# Designing a nanobody against HigA

The target is the bacterial killer suppression protein HigA.

Target sequence: MYGSKMAGKLQQRLMELKAAICLDDISRRPPPRCHLMTGDRDGQLSVDLKHPYRLYFIPANDPIPKTDDGSLDWCKVTEIEIIEVFDPH

Starting nanobody (numbered sequentially, like the target): QVQLVESGGGLVQAGGSLRLSCAASGLTISRYLMGWFRQAPGKEREFVAAIYSSGSTNYADSVKGRFTISRDNSKNTQYLQMNSLKPEDTAVYYCAADRILMGSGDGGFDYWGQGTQVTVSS

All structures, and all verdicts on whether binding rises, falls or holds, are computed rather than measured.

## 1. I100V+D106S+F109Y

These replacements lie in the binder's CDR3. I100 packs against target L14, L17, K18, I80 and I82, D106 has no stable contact, and F109 grazes target K18. With all three, predicted binding improves, and this variant becomes the incumbent, the best design so far.

V100 loses target L14 but keeps the rest, including a backbone hydrogen bond to I80. S106 and Y109 brush target K18, and the backbone of binder G107 now bonds to target Q11. The loop may sit better, but no single replacement can be credited.

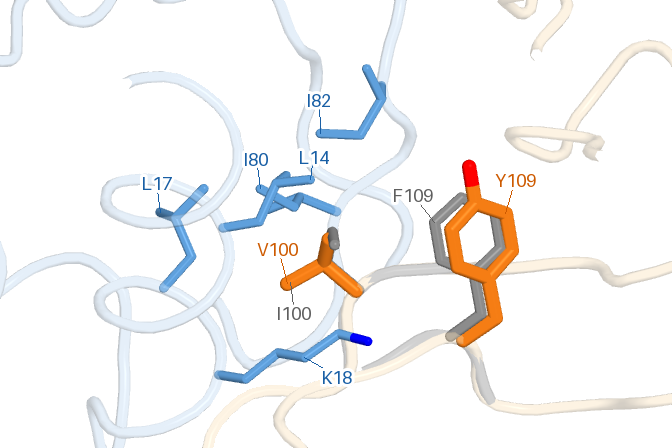
I100V and F109Y near target L14, L17, K18, I80 and I82, with old side chains gray, new ones orange and target residues blue. Only one of the repeated predictions is pictured each time, with dashes for its possible hydrogen bonds; a bond that most other predictions lack is treated as absent in the text.

## 2. R31Y+R99K

Binder R31, in CDR1, forms a salt bridge with target E81. R99, in CDR3, bridges to target E79 and also lies against E81. Predicted affinity declines from the incumbent's, so the pair is dropped.

K99 still pairs with target E79 but leaves E81, which Y31 only skims. Withdrawing both arginines from this acidic residue probably explains the loss.

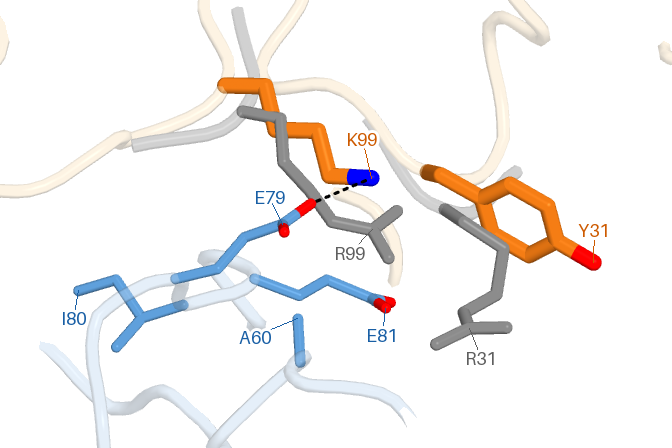
R99K and R31Y beside target E79 and E81.

## 3. S56F+G103S

S56, in CDR2, lightly touches target E84 and V85, while G103, in CDR3, makes backbone hydrogen bonds with target K18 and A20. Introducing these replacements is expected to lower binding, and neither is kept.

F56 packs against target Y2 and E84, and S103 adds a bond to the target's A20 backbone. However, binder M102 loses target I80, and binder G105 loses its bond to target K18. Local gains may come at the cost of displacing CDR3.

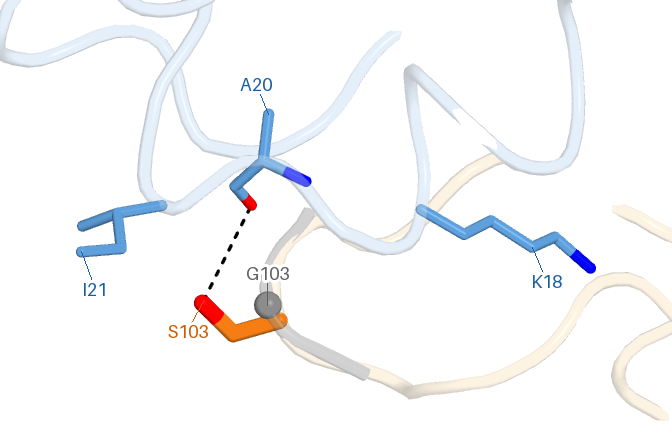
G103S with target K18, A20 and I21.

## 4. G107S

The backbone of G107, in CDR3, hydrogen-bonds to target Q11. In the model, G107S looks like neither a better nor a worse binder than the incumbent, which stays.

The serine rests against target M15 instead, and binder R99 gains a salt bridge to target E81. The exchange appears to be roughly even.

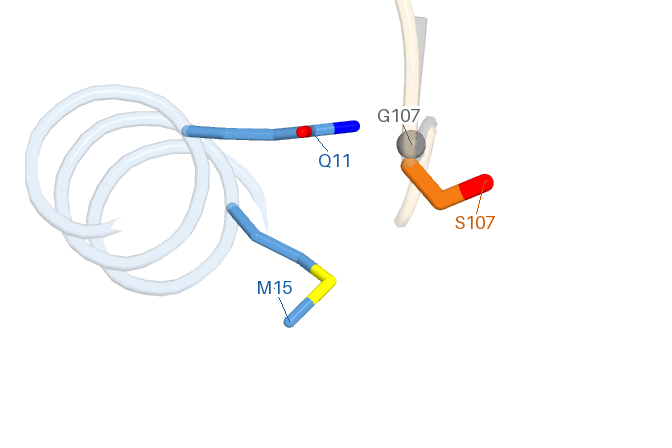
G107S with target Q11 and M15.

## 5. Y109R

Binder Y109 makes only glancing contact with target K18. Under Y109R, the interface is predicted to weaken, so tyrosine remains.

The arginine finds no steady partner. Binder S104 and G105 lose their backbone bonds to target K18, and G107 loses its bond to target Q11. The ring may support the loop's shape, or a positive charge may be unwelcome near the target's lysine.

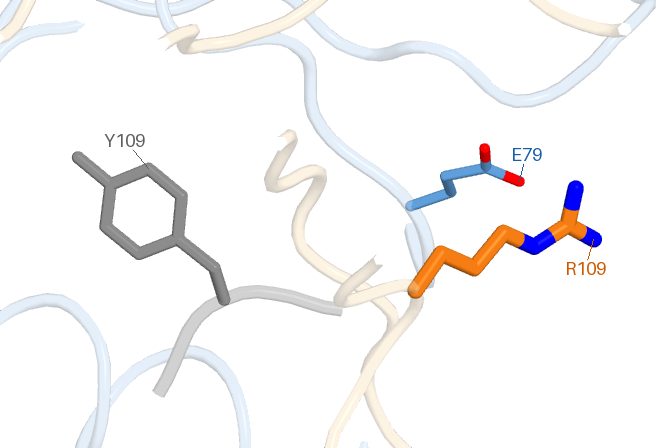
Y109R and target E79, with the old binder laid onto the new pose.

## 6. R31M+S106G+Y109E

Binder R31 pairs with target E81, while S106 and Y109 sit at the fringe of target K18. For this combination, the binder ends up with much worse predicted binding, and the incumbent stands.

No reliable pose emerges, so new contacts cannot be read. Methionine cannot form the salt bridge, and the other replacements may loosen CDR3, but their effects are inseparable here.

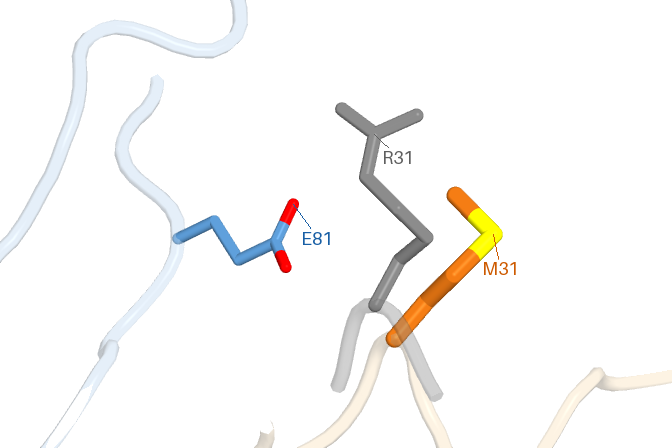
R31M and target E81.

## 7. S53H+N58G+S106T

In CDR2, S53 hydrogen-bonds to target E81 and N58 packs against target Y2; in CDR3, S106 brushes target K18. With these replacements, computed binding weakens, and they are discarded.

H53 contacts target E81 and I82, but binder R31 loses its salt bridge and binder S54 a backbone bond to target I83. G58 scarcely reaches target Y2, and T106 has no stable contact. Histidine may crowd the target strand, though the other replacements could contribute.

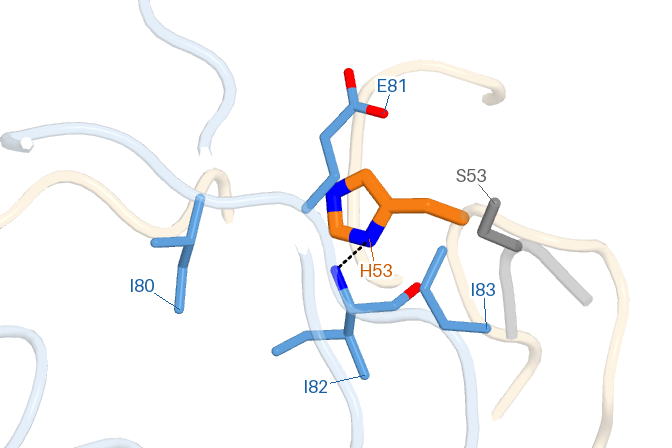
S53H along target I80, E81, I82 and I83.

## 8. M102R+S104T+G105P

Binder M102 nestles among target L17, C22, L23, T78 and I80, and the backbones of S104 and G105 bond to target K18. Predicted affinity falls far below the incumbent's, and the variant is set aside.

The complex cannot be modelled with confidence. Arginine would bring charge into a largely hydrophobic pocket, while proline lacks a backbone NH and restricts the loop. Either could be damaging.

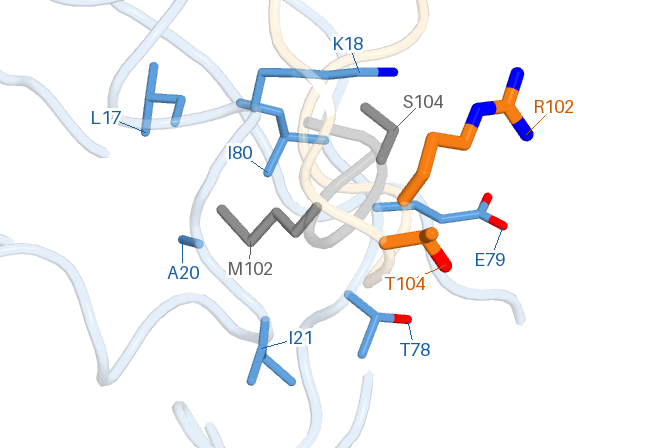
M102R and S104T near target L17, K18, A20, T78 and I80.

## 9. G105H+G107S

These CDR3 glycines make backbone hydrogen bonds, G105 to target K18 and G107 to target Q11. Introducing the pair is predicted to raise binding, and it becomes the new incumbent.

H105 preserves the bond to target K18 and adds packing against A19, while S107 lies against target M15. Since G107S alone is neutral, the histidine probably supplies the gain, by itself or with the serine, by covering more of the target helix.

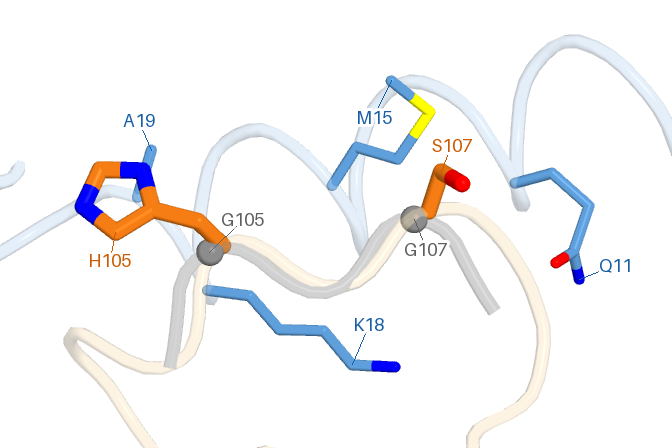
G105H and G107S with target Q11, M15, K18 and A19.

## 10. L101R

L101, in CDR3, only skims target K18, T78 and E79. The L101R variant looks about equal to the incumbent in predicted binding and is not adopted.

R101 packs against target E79 without forming a salt bridge, and binder S107 gains a backbone bond to target Q11. A nearby opposite charge evidently need not bring a benefit.

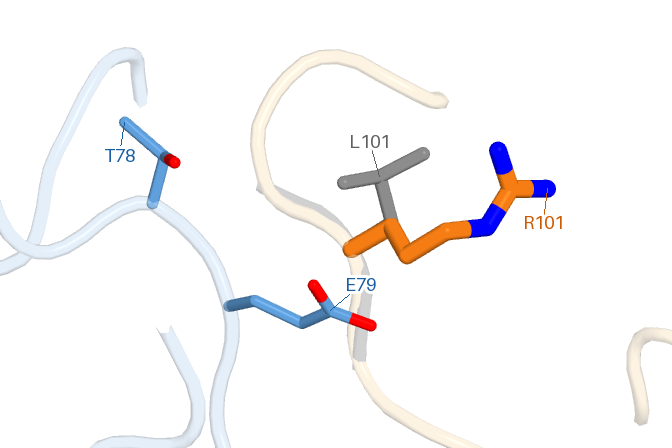
L101R beside target T78 and E79.

## 11. Y52H+G108R

Y52, in CDR2, lies along target I82, I83, E84 and V85, and the backbone of G108, in CDR3, bonds to target K18. Under these replacements, the modelled interface becomes far weaker, so both are rejected.

There is no trustworthy pose to inspect. Histidine offers less hydrophobic surface than tyrosine, and arginine would put bulk and positive charge beside target K18. Both are plausible causes.

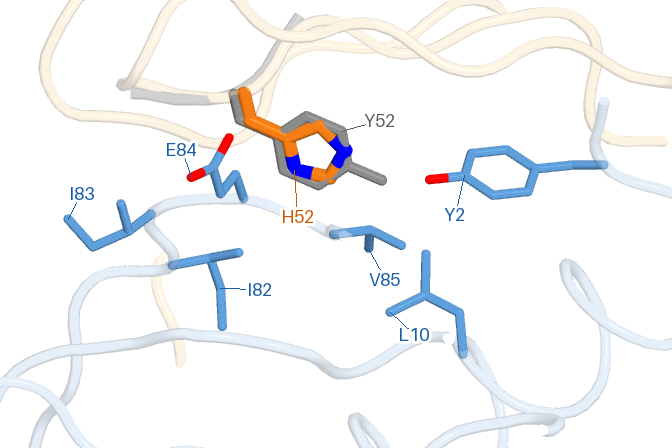
Y52H with target Y2, L10 and I82 through V85.

## 12. Y52L+Y59F

Both sites are in CDR2, where Y52 covers target I82 through V85 and Y59 grazes target Y2. As for this pair, the binder ends up worse in the prediction, and the incumbent is retained.

L52 holds target I82 through E84 but no longer reaches V85, and F59 just brushes target S4. Tyrosine's longer reach at 52 may matter, although that replacement is not tested alone.

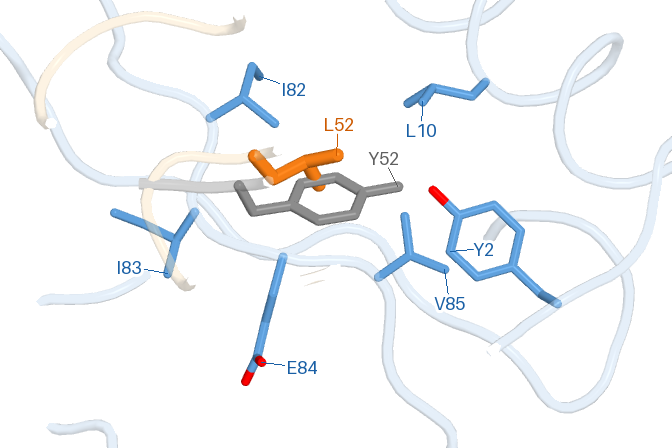
Y52L with target Y2, L10 and I82 through V85.

## 13. Y59R+V100P

Binder Y59 is in slight contact with target Y2, while V100 packs against target L17, K18, I80 and I82. With both replaced, predicted binding holds steady, leaving the incumbent in place.

R59 settles against target M1. P100 loses target L17 but retains the backbone bond to I80, presumably through its carbonyl, and binder Y52 gains target L10. Either both replacements are tolerated or their effects cancel.

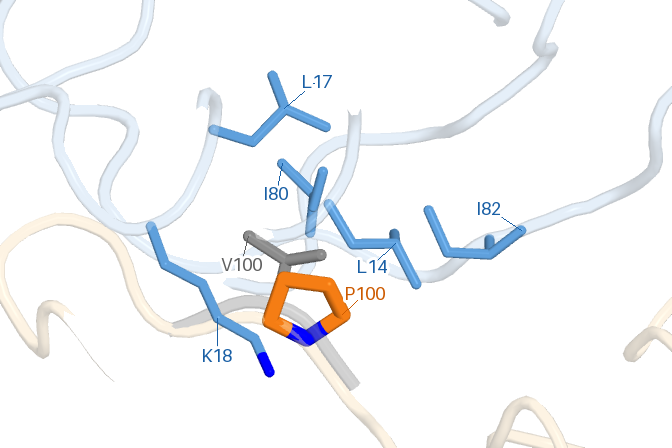
V100P among target L14, L17, K18, I80 and I82.

## 14. S53N

Binder S53 packs against target E81 and hydrogen-bonds both to it and to the backbone of target I82. Expected affinity drops below the incumbent's, so S53N is not kept.

Asparagine preserves the bond to target E81 and touches I83, but gives up the E81 packing and the I82 bond. Its longer polar side chain probably fits this strand less snugly.

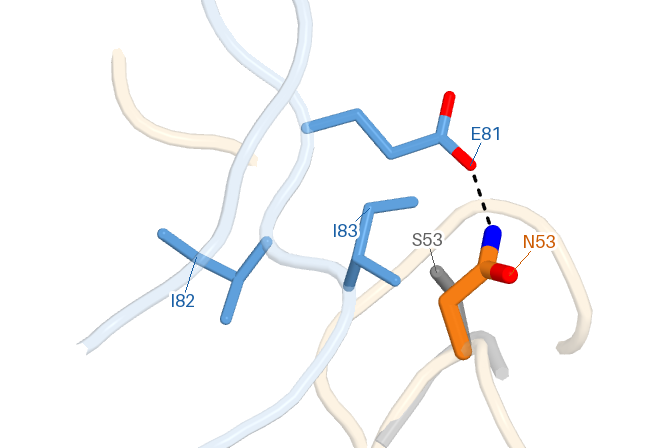
S53N against target E81, I82 and I83.

## 15. S53G

This replacement removes the CDR2 serine side chain that engages target E81 and the I82 backbone. Introducing it is computed to reduce binding, and serine stays.

G53 makes only a backbone hydrogen bond with target I82. The likely cost is unfilled space beside target E81, perhaps with added loop flexibility.

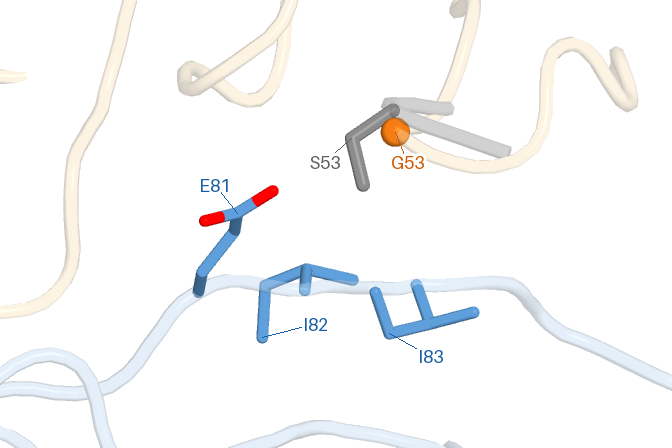
S53G against target E81, I82 and I83.

## 16. M102G

M102, in CDR3, fills the pocket formed by target L17, C22, L23, T78 and I80, and bonds to the T78 backbone. M102G looks like a far worse binder in the prediction and is discarded.

No dependable pose is found. Because this replacement stands alone, it points to the methionine as a hydrophobic anchor, whose loss could also explain variant 8.

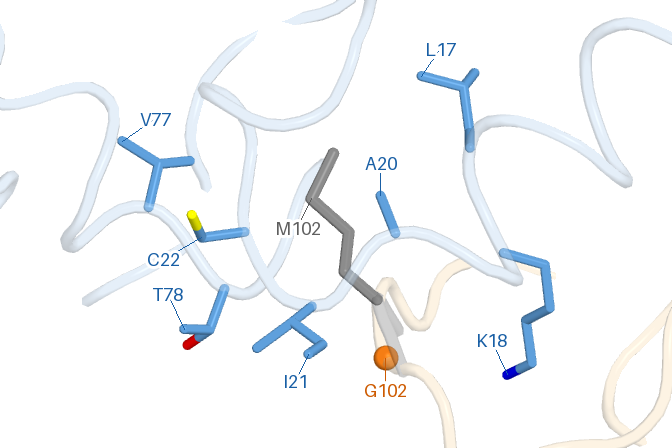
M102G near target L17, C22, V77 and T78.

## 17. Y109R

This replacement returns on a binder that now carries H105 and S107, where Y109 lightly touches target Q11 and K18. Under Y109R, the interface is expected to become much weaker, and the incumbent is unchanged.

R109 again lacks a stable contact, and binder G108 loses its backbone bond to target K18. Tyrosine's own contacts seem too slight to explain this, which again suggests an indirect effect on the loop.

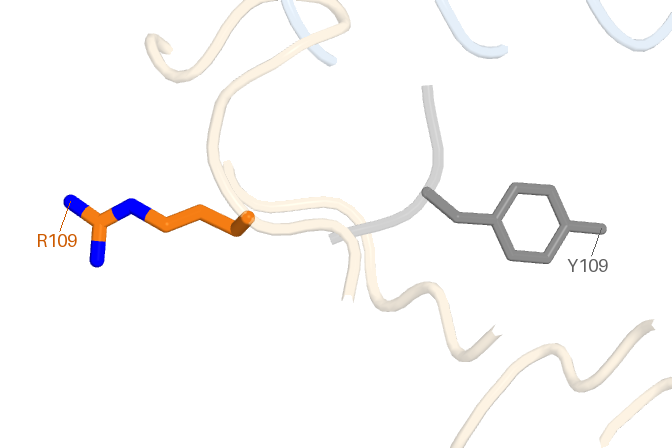
Y109R, with the old binder laid onto the new pose and no target residue close enough to draw.

## 18. S53V

S53, in CDR2, lies against target E81 and makes hydrogen bonds to it and the I82 backbone. As for S53V, the binder ends up with far better predicted binding and becomes the incumbent.

Valine packs against target E81, I82 and I83 and forms a backbone bond with I83. Binder Y52 trades target I82 and I83 for Y2, while binder L33 reaches target I82 and framework F47 reaches target S4. A compact, branched, nonpolar side chain seems to suit this strand better than serine, glycine, asparagine or histidine.

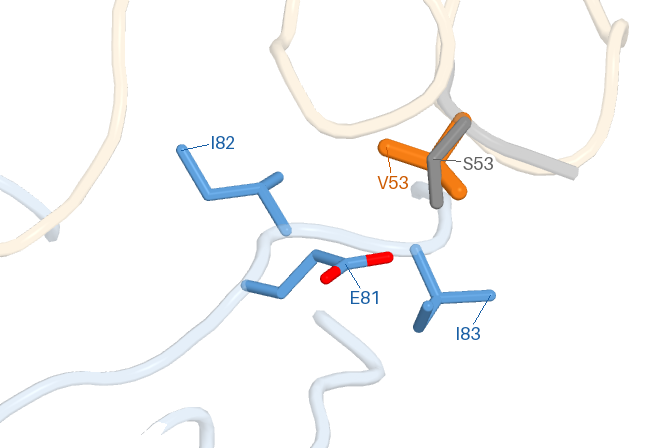
S53V against target E81, I82 and I83.

## What the target wants from a binder

The best design overall carries S53V+I100V+G105H+D106S+G107S+F109Y. It is predicted to bind far better than the start, with a confidently modelled interface.

Final sequence: QVQLVESGGGLVQAGGSLRLSCAASGLTISRYLMGWFRQAPGKEREFVAAIYVSGSTNYADSVKGRFTISRDNSKNTQYLQMNSLKPEDTAVYYCAADRVLMGSHSSGYDYWGQGTQVTVSS

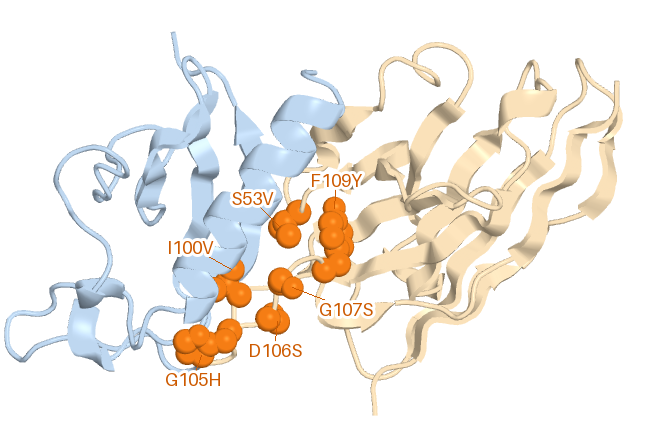
The final complex, with the target pale blue, the binder pale orange and side chains that differ from the start as orange spheres.

Along the target strand from E79 to V85, the predictions favor valine at binder 53, tyrosine at 52, and arginines at 31 and 99 facing the target's E79 and E81. A compact nonpolar residue at binder 100 and the methionine anchor at 102 cover the hydrophobic surface around target L17.

Around target K18, they favor a CDR3 that keeps its backbone hydrogen bonds, with binder D98 and D110, never varied here, supplying salt bridges. Binder H105 extends the contact to target A19, and Y109 appears to support the loop. Binder positions 101 and 107 are more forgiving.

The predictions argue against emptying the pocket at binder 102, placing arginine at 109, or using glycine or a larger polar residue at 53. Charge at 102, arginine at 108 and smaller residues at 52 also look unfavorable, although these appear only in combinations.